A minibinder against ribosome-binding factor A

The target was bacterial ribosome-binding factor A: MATTFRADRAAEAIRMSISKALREDINDPTLQEVTITKVEVTHDLSYARLYFTVMGDDQIVARNEALAGFTRAMPFLRSRVGEEVPLRSVPELGFKYDKGIENAMRLEEIFAELPELRKD

The starting design was a minibinder of 67 residues: EEIEVLYVYRDKNGNYVVIFRFGGKLYRVRAKKPEDLEKVQFGDVDNVLAFEEIDEEDYDEATLDLQ

The predicted pose of the binder on its target:
């Protein structure tokens, strides 16, 4: 009996393939400090949304440059997914900054300033 | 005020699309080539296919919701 784990497995495989390509095959300086943190794939596997963070301060400039870098690299990255991930058709890619990681880091800063969590 | 790029993707026609925030408003730009989109952050929109203000509902649709 086949199981319905295709989207979750596809998402992890895509994350690994893209992360590998960024580390090994991409020389674009705007992409040297990015990390792919999460991938969401549509149920029909036609589209993958990739979330990323960049090293260092939370600067709009670094995010804008990374997104420009992803735009330049998008066809290469999609081709690499098609080679490494056994999908019936290769999803189109989209790239978005991971505000969830930023929010977690911000909450840690707030907690460090408040000795009691219940103060509010 | 700086442009804040929010999302880049490729639409169904193979065009490159960027969504950005500027002046408290959202904008969407389409171009055939990635380098034409890249220039938008420097204010150069000479070779874009479309340049339009959008609202939050349009942005949510573009980012695709999970089923």
């Amino acid at each position: 009996m086949a199981t319905t784990f295709r989207a979750d497995r596809a998402a992890e495989a895509i994350r690994m393939s893209i992360s590998k390509a960024l580390r090994e095959d991409i020389n674009d300086p705007t992409l040297q400090e990015v990390t792919i943190t999460k991938v969401e794939v549509t149920h029909d596997l036609s589209y993958a949304r990739l979330y990323f963070t960049v090293m260092g301060d939370d600067q709009i400039v670094a995010r804008n440059e990374a997104l420009a870098g992803f735009t330049r690299a998008m066809p290469f990255l999609r081709s690499r997914v098609g080679e490494e991930v056994p999908l019936r058709s290769v999803p189109e890619l989209g790239f978005k900054y991971d505000k969830g990681i930023e929010n977690a880091m911000r909450l840690e800063e707030i907690f460090a300033e408040l000795p009691e969590l219940r103060k509010d | 005020e700086e442009i804040e790029v929010l999302y880049v993707y490729r639409d169904k026609n193979g065009n490159y699309v960027v969504i950005f925030r500027f002046g408290g408003k959202l904008y969407r730009v389409r171009a055939k080539k990635p380098e034409d989109l890249e220039k938008v952050q420097f204010g150069d929109v000479d070779n874009v296919l479309a340049f339009e203000e959008i609202d939050e509902e349009d942005y949510d649709e573009a980012t695709l919701d999970l089923q």

The site combined a helix and a sheet of the target. The binder's first strand lay against both: its Val8 made a backbone hydrogen bond with target Phe95, its Tyr7 rested on the sheet, and its Ile3 and Val5 bonded through their backbones to target Asn64 on the helix. Binder Tyr16, Pro34 and Glu38 met that helix farther along. All structures and outcomes described here were computed, and none is an experimental finding.

Each trial altered the best design so far, called the parent. Replacements always refer to the binder.

In trial 1, the predicted verdict on Tyr7→Ile with Pro34→Gln was greatly reduced binding. Tyr7 had hydrogen-bonded to target Tyr47 and lain against Gly94, Phe95 and Lys96, while Pro34, in the binder's first helix, had touched target Thr71 and Arg72. Isoleucine lacks both ring and hydroxyl, but the variant could not be placed reliably, and neither replacement could be blamed alone.

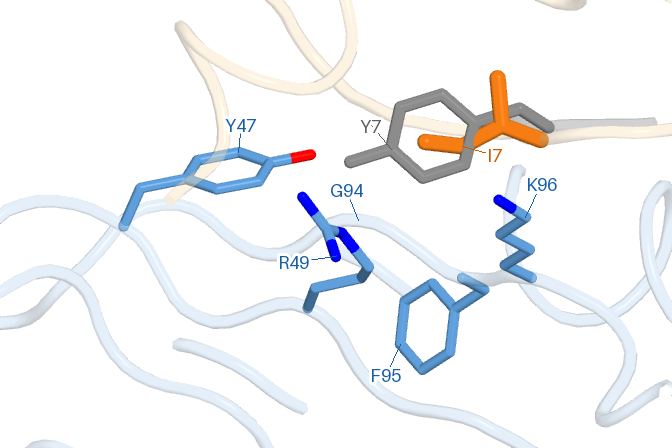
Tyr7→Ile is overlaid on the parent's pose, with the old side chain gray, the new one orange, and target Tyr47, Arg49 and Gly94 to Lys96 blue. Throughout, dashed lines are the polar contacts of just the one model drawn; only those that persist from model to model count as bonds in the text.

In trial 2, the computation for Leu37→Ser gave much weaker binding. This leucine in the first helix had only grazed target Thr71, too little contact to explain why no dependable complex emerged. A small polar serine may have deprived the binder of internal packing.

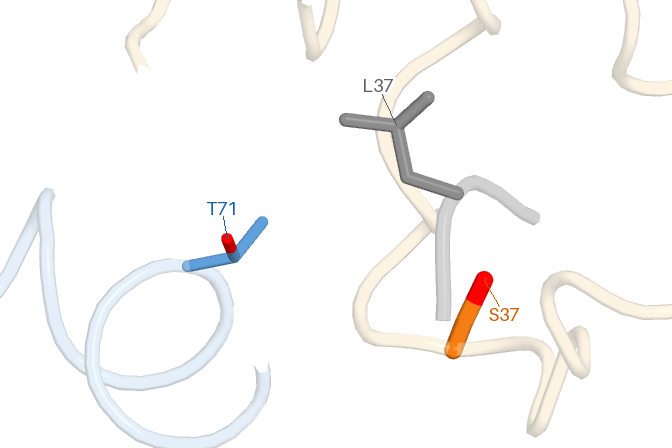
Leu37→Ser is overlaid on the parent's pose beside target Thr71.

What Asn47→Gly and Thr63→Phe did in trial 3 was boost predicted binding. Binder position 47, in a loop, had no lasting target contact before or after. In the second helix, Thr63 had made a backbone hydrogen bond to target Arg49, whereas Phe63 lay against target Tyr47 and Arg49. An aromatic ring suits both a tyrosine and the flat end of an arginine, making this a plausible, though not isolated, source of the gain. Binder Pro34 lost touch with target Arg72. Both replacements were carried forward.

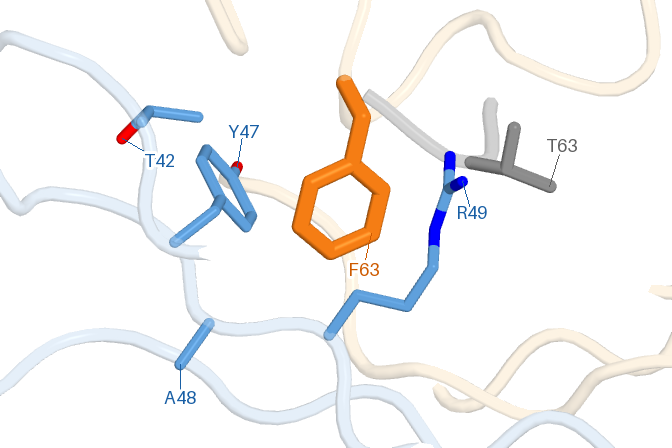
Thr63→Phe is shown near target Tyr47 and Arg49, with the old binder laid onto the new pose.

Following Val8→Thr and Lys12→Tyr in trial 4, the modelled complex was far less stable, and its arrangement was uncertain. Val8 had nestled against target Leu67 and Phe95, while Lys12, in a binder loop, had no regular partner. Threonine resembles valine in shape but would bring a hydroxyl to that nonpolar patch, a possible cause of the loss.

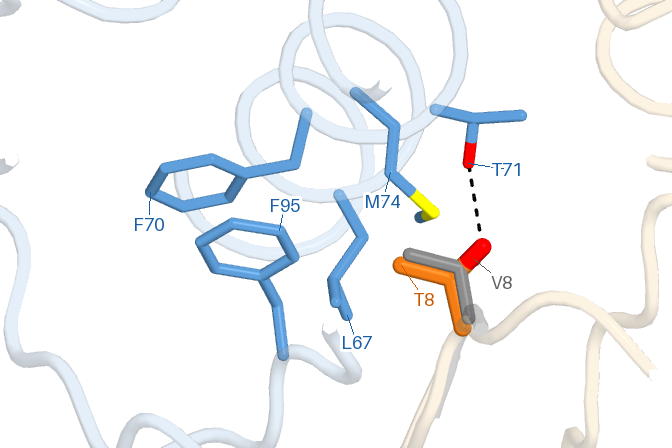
Val8→Thr is shown with target Leu67, Phe70, Met74 and Phe95.

Binding after Lys12→Val and Pro34→Tyr in trial 5 was predicted to be far worse than the parent's. Of the two old residues, only Pro34 had steadily touched the target, at Thr71. A bulky tyrosine may have crowded the facing helices, but there was no trustworthy geometry to confirm this or to clear the valine.

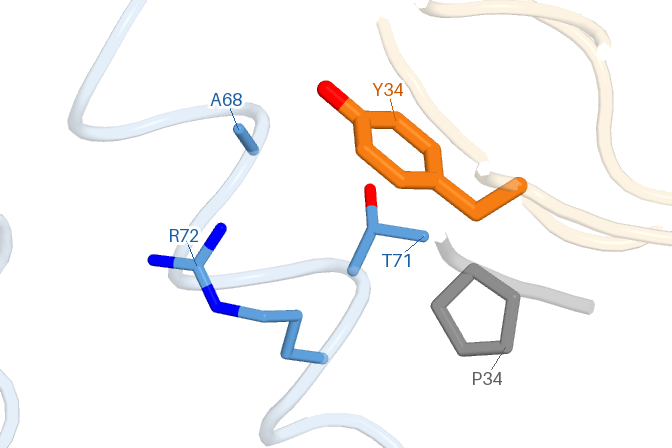
Pro34→Tyr is shown with target Ala68, Thr71 and Arg72.

In trial 6, Lys12→Trp seemed to hurt predicted binding. Neither lysine nor tryptophan held a contact with the target from this loop, so the interface offered no explanation.

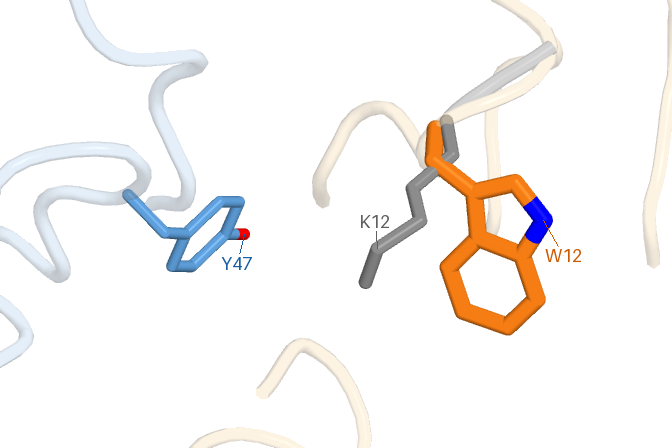
Lys12→Trp is shown with target Tyr47.

In trial 7, the computed verdict on Ile3→Leu with Phe63→Leu was sharply reduced binding, without a well-defined complex. Ile3 had bonded to target Asn64 through its backbone, which leucine could in principle also do. Removing the ring that lay against target Tyr47 and Arg49 therefore seemed the likelier cause, although the replacements were not tested apart.

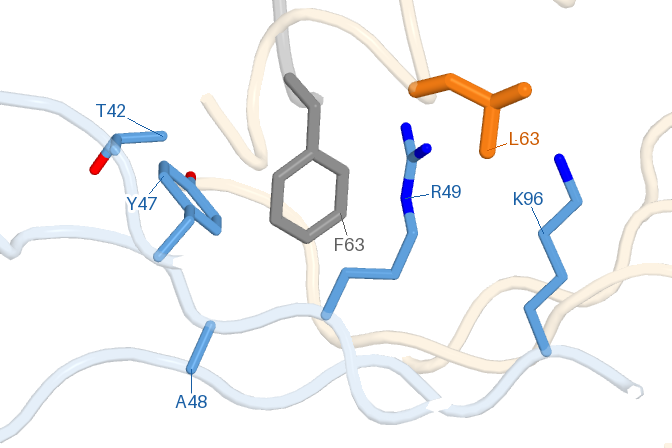
Phe63→Leu is overlaid on the parent's pose near target Tyr47, Arg49 and Lys96.

In trial 8, the calculation for Val8→Ile with Glu38→Leu gave much weaker binding and no reliable placement. Leucine could not keep the salt bridge from Glu38 to target Arg72, and isoleucine added bulk where Val8 had fitted against target Leu67 and Phe95. This trial could not show which change mattered.

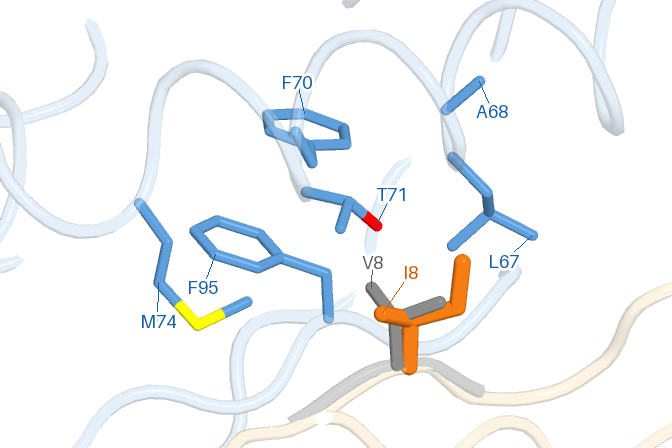
Val8→Ile is shown with target Leu67, Phe70, Met74 and Phe95.

What Tyr7→Glu did in trial 9 was strengthen predicted binding. In this parent, the tyrosine had lain across target Arg49, Gly94, Phe95 and Lys96. Glutamate covered less of the sheet but formed a salt bridge with Arg49 and still touched Lys96, suggesting that an acid suited these two basic residues better than a ring. Binder Arg10 also gained contact with target Glu92. This variant became the parent.

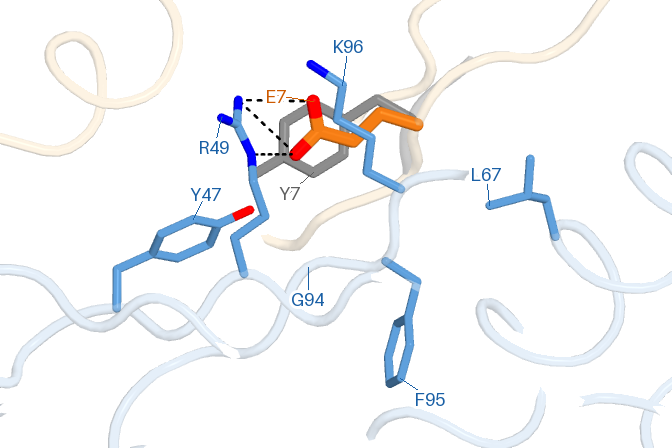
Tyr7→Glu is shown with target Arg49, Gly94, Phe95 and Lys96.

Following Glu2→Leu in trial 10, the complex was predicted to be about equally stable. Glu2, near the binder's amino terminus, had sat close to the like charge of target Asp58, whereas leucine touched target Ile60. The exchange looked favorable but brought no clear benefit, and it was not kept.

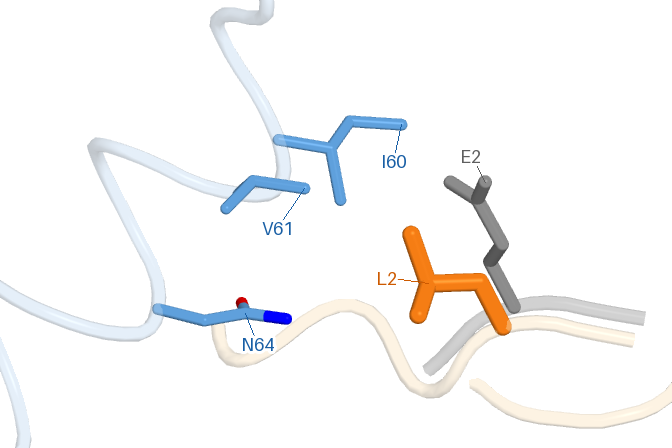
Glu2→Leu is shown with target Ile60, Val61 and Asn64.

Binding after Glu7→Tyr and Glu38→Asp in trial 11 was computed to be far worse than the parent's. The restored tyrosine spread across the sheet again but held target Arg49 by a hydrogen bond in place of the salt bridge. The shorter Asp38 kept the bridge to target Arg72 but no longer reached Ala68. Binder Leu6 lost its backbone bond with target Tyr97 and binder Arg10 left target Glu92, while binder Gln67 met target Thr42. The damage may thus have had several sources.

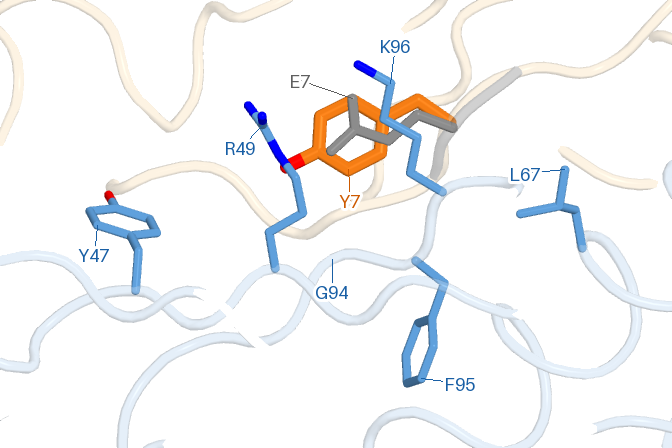
Glu7→Tyr is shown with target Arg49, Gly94, Phe95 and Lys96.

In trial 12, Glu38→Ile appeared to help binding in the model. Glutamate had touched target Ala68 and paired with Arg72, whereas isoleucine settled against Ala68, Thr71 and Arg72. Nonpolar contact with this helix face evidently could outweigh an ion pair. Binder Asp60 also gained a salt bridge with target Lys96, while binder Pro34 left target Thr71. Ile38 was retained, and in hindsight the dispensable bridge cast more suspicion on Val8→Ile in trial 8.

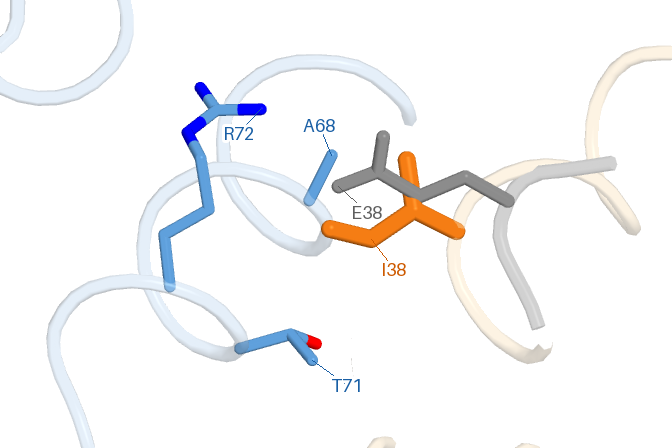
Glu38→Ile is shown with target Ala68, Thr71 and Arg72.

In trial 13, the predicted verdict on Val8→Leu with Tyr9→His was greatly reduced binding. Leu8 kept the backbone bond with target Phe95, but its side chain met Phe70, Thr71 and Met74 instead of Leu67 and Phe95. Position 9 only brushed the target in either form. Binder Arg10 lost its backbone bond with target Leu93 and binder Ile38 lost target Arg72, although binder Tyr59 gained a hydrogen bond to target Lys96. The longer leucine may have disturbed the strand pairing, but a role for histidine was not excluded.

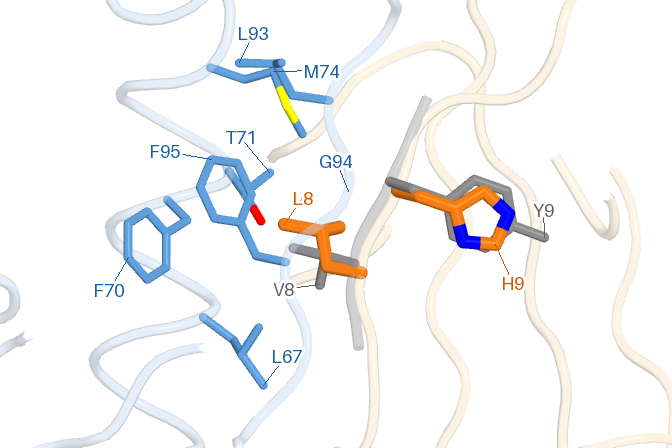
Val8→Leu and Tyr9→His are shown with target Leu67, Phe70, Met74, Leu93 and Phe95.

In trial 14, the computation for Glu7→Tyr alone gave weaker binding. The salt bridge with target Arg49 again became a hydrogen bond, and broader contact with the sheet apparently did not compensate. Target Tyr47 lost its contacts with binder Lys12 and gained one with binder Tyr9. The decline was smaller than in trial 11, hinting that Asp38 had added harm there, although the parents differed.

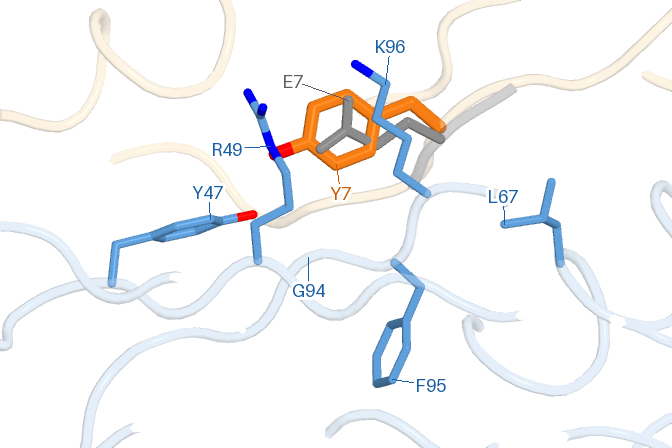
Glu7→Tyr is shown with target Tyr47, Arg49, Phe95 and Lys96.

What Glu4→Lys did in trial 15 was leave predicted binding much as it was. On the first strand, Glu4 had formed salt bridges with target Arg63 and Lys99. Lysine gave these up but lay against target Ile60 and Arg63. The ion pairs may have been worth little, as is common where water competes, or the new packing may have offset their loss. Glu4 stayed.

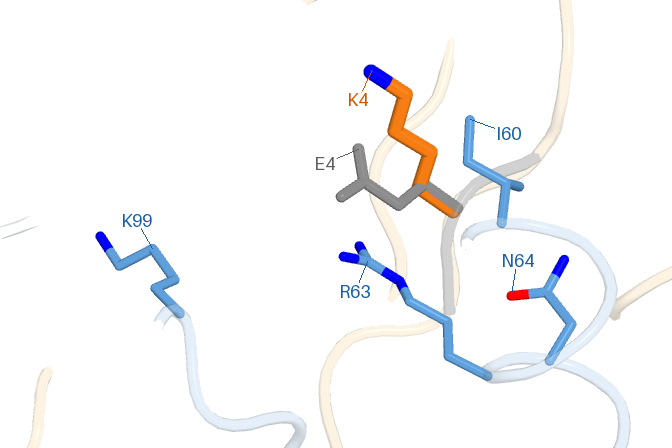
Glu4→Lys is shown with target Ile60, Arg63 and Lys99.

Following Glu2→Met and Ile3→Arg in trial 16, the modelled complex was more stable. Methionine removed the acid near target Asp58 and lay against both Ile60 and Val61, while Arg3 preserved the backbone bond to target Asn64. Binder Tyr9 again took over from Lys12 at target Tyr47. Since Leu2 had been neutral in an earlier parent, removing the charge was probably not enough. The reach to Val61, the arginine or both may have supplied the gain, and the pair was carried forward.

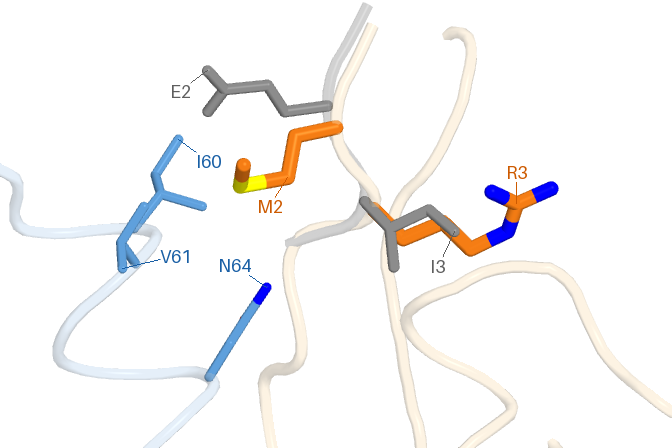
Glu2→Met and Ile3→Arg are shown with target Ile60, Val61 and Asn64.

In trial 17, Phe42→Tyr seemed neutral for predicted binding. Phe42, in the first helix, had no persistent target contact, and the added hydroxyl hydrogen-bonded to target Glu65. That bond perhaps only replaced bonds to water, and the parent was kept.

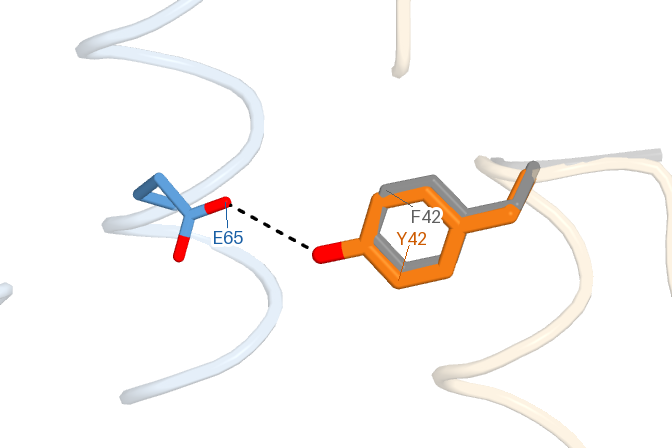
Phe42→Tyr is shown with target Glu65.

In trial 18, the computed verdict on Gly23→Asn was essentially unchanged binding. Neither residue engaged the target from this loop, and the replacement was not adopted.

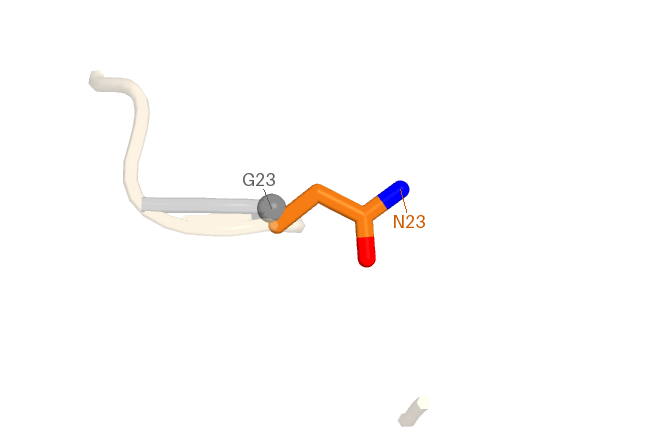
Gly23→Asn is shown with no target residue close enough to be drawn.

The best design overall came from trial 16 and was predicted to bind far better than the start. It carried Glu2→Met, Ile3→Arg, Tyr7→Glu, Glu38→Ile, Asn47→Gly and Thr63→Phe.

Its sequence was: EMREVLEVYRDKNGNYVVIFRFGGKLYRVRAKKPEDLIKVQFGDVDGVLAFEEIDEEDYDEAFLDLQ

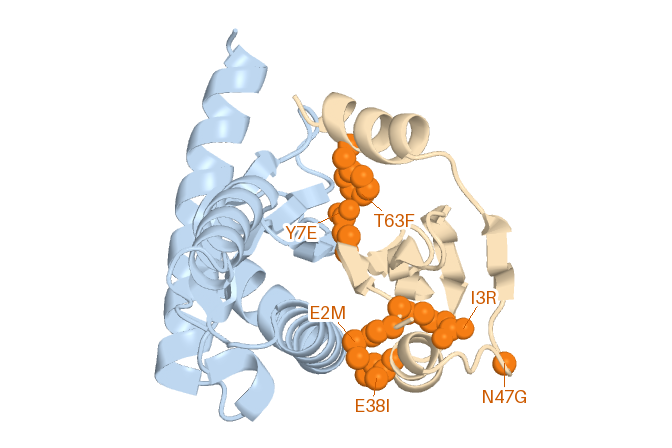
The final complex is shown with the target pale blue, the binder pale orange and the side chains that differ from the start as orange spheres.

For this target, the predictions favored a binder strand paired through the backbones of Val8 and Arg10 with target Phe95 and Leu93, and tied through positions 3 and 5 to target Asn64. On the target's sheet, they favored an acid at binder position 7 for Arg49 and probably an aromatic ring at 63 for Tyr47 and Arg49, with binder Tyr59 and Asp60 meeting target Lys96. On the target's helix, they favored a compact valine at 8 against Leu67, a nonpolar isoleucine at 38 against Ala68, Thr71 and Arg72, and methionine at 2, accompanied by arginine at 3, against Ile60 and Val61.

The predictions argued against serine at binder position 37, tryptophan at 12 and a return to tyrosine at 7. Every variant that altered binder Val8 or Pro34 also fared far worse, though always alongside a second replacement. Salt bridges from position 4 and an added hydrogen bond from position 42 made little difference to predicted binding.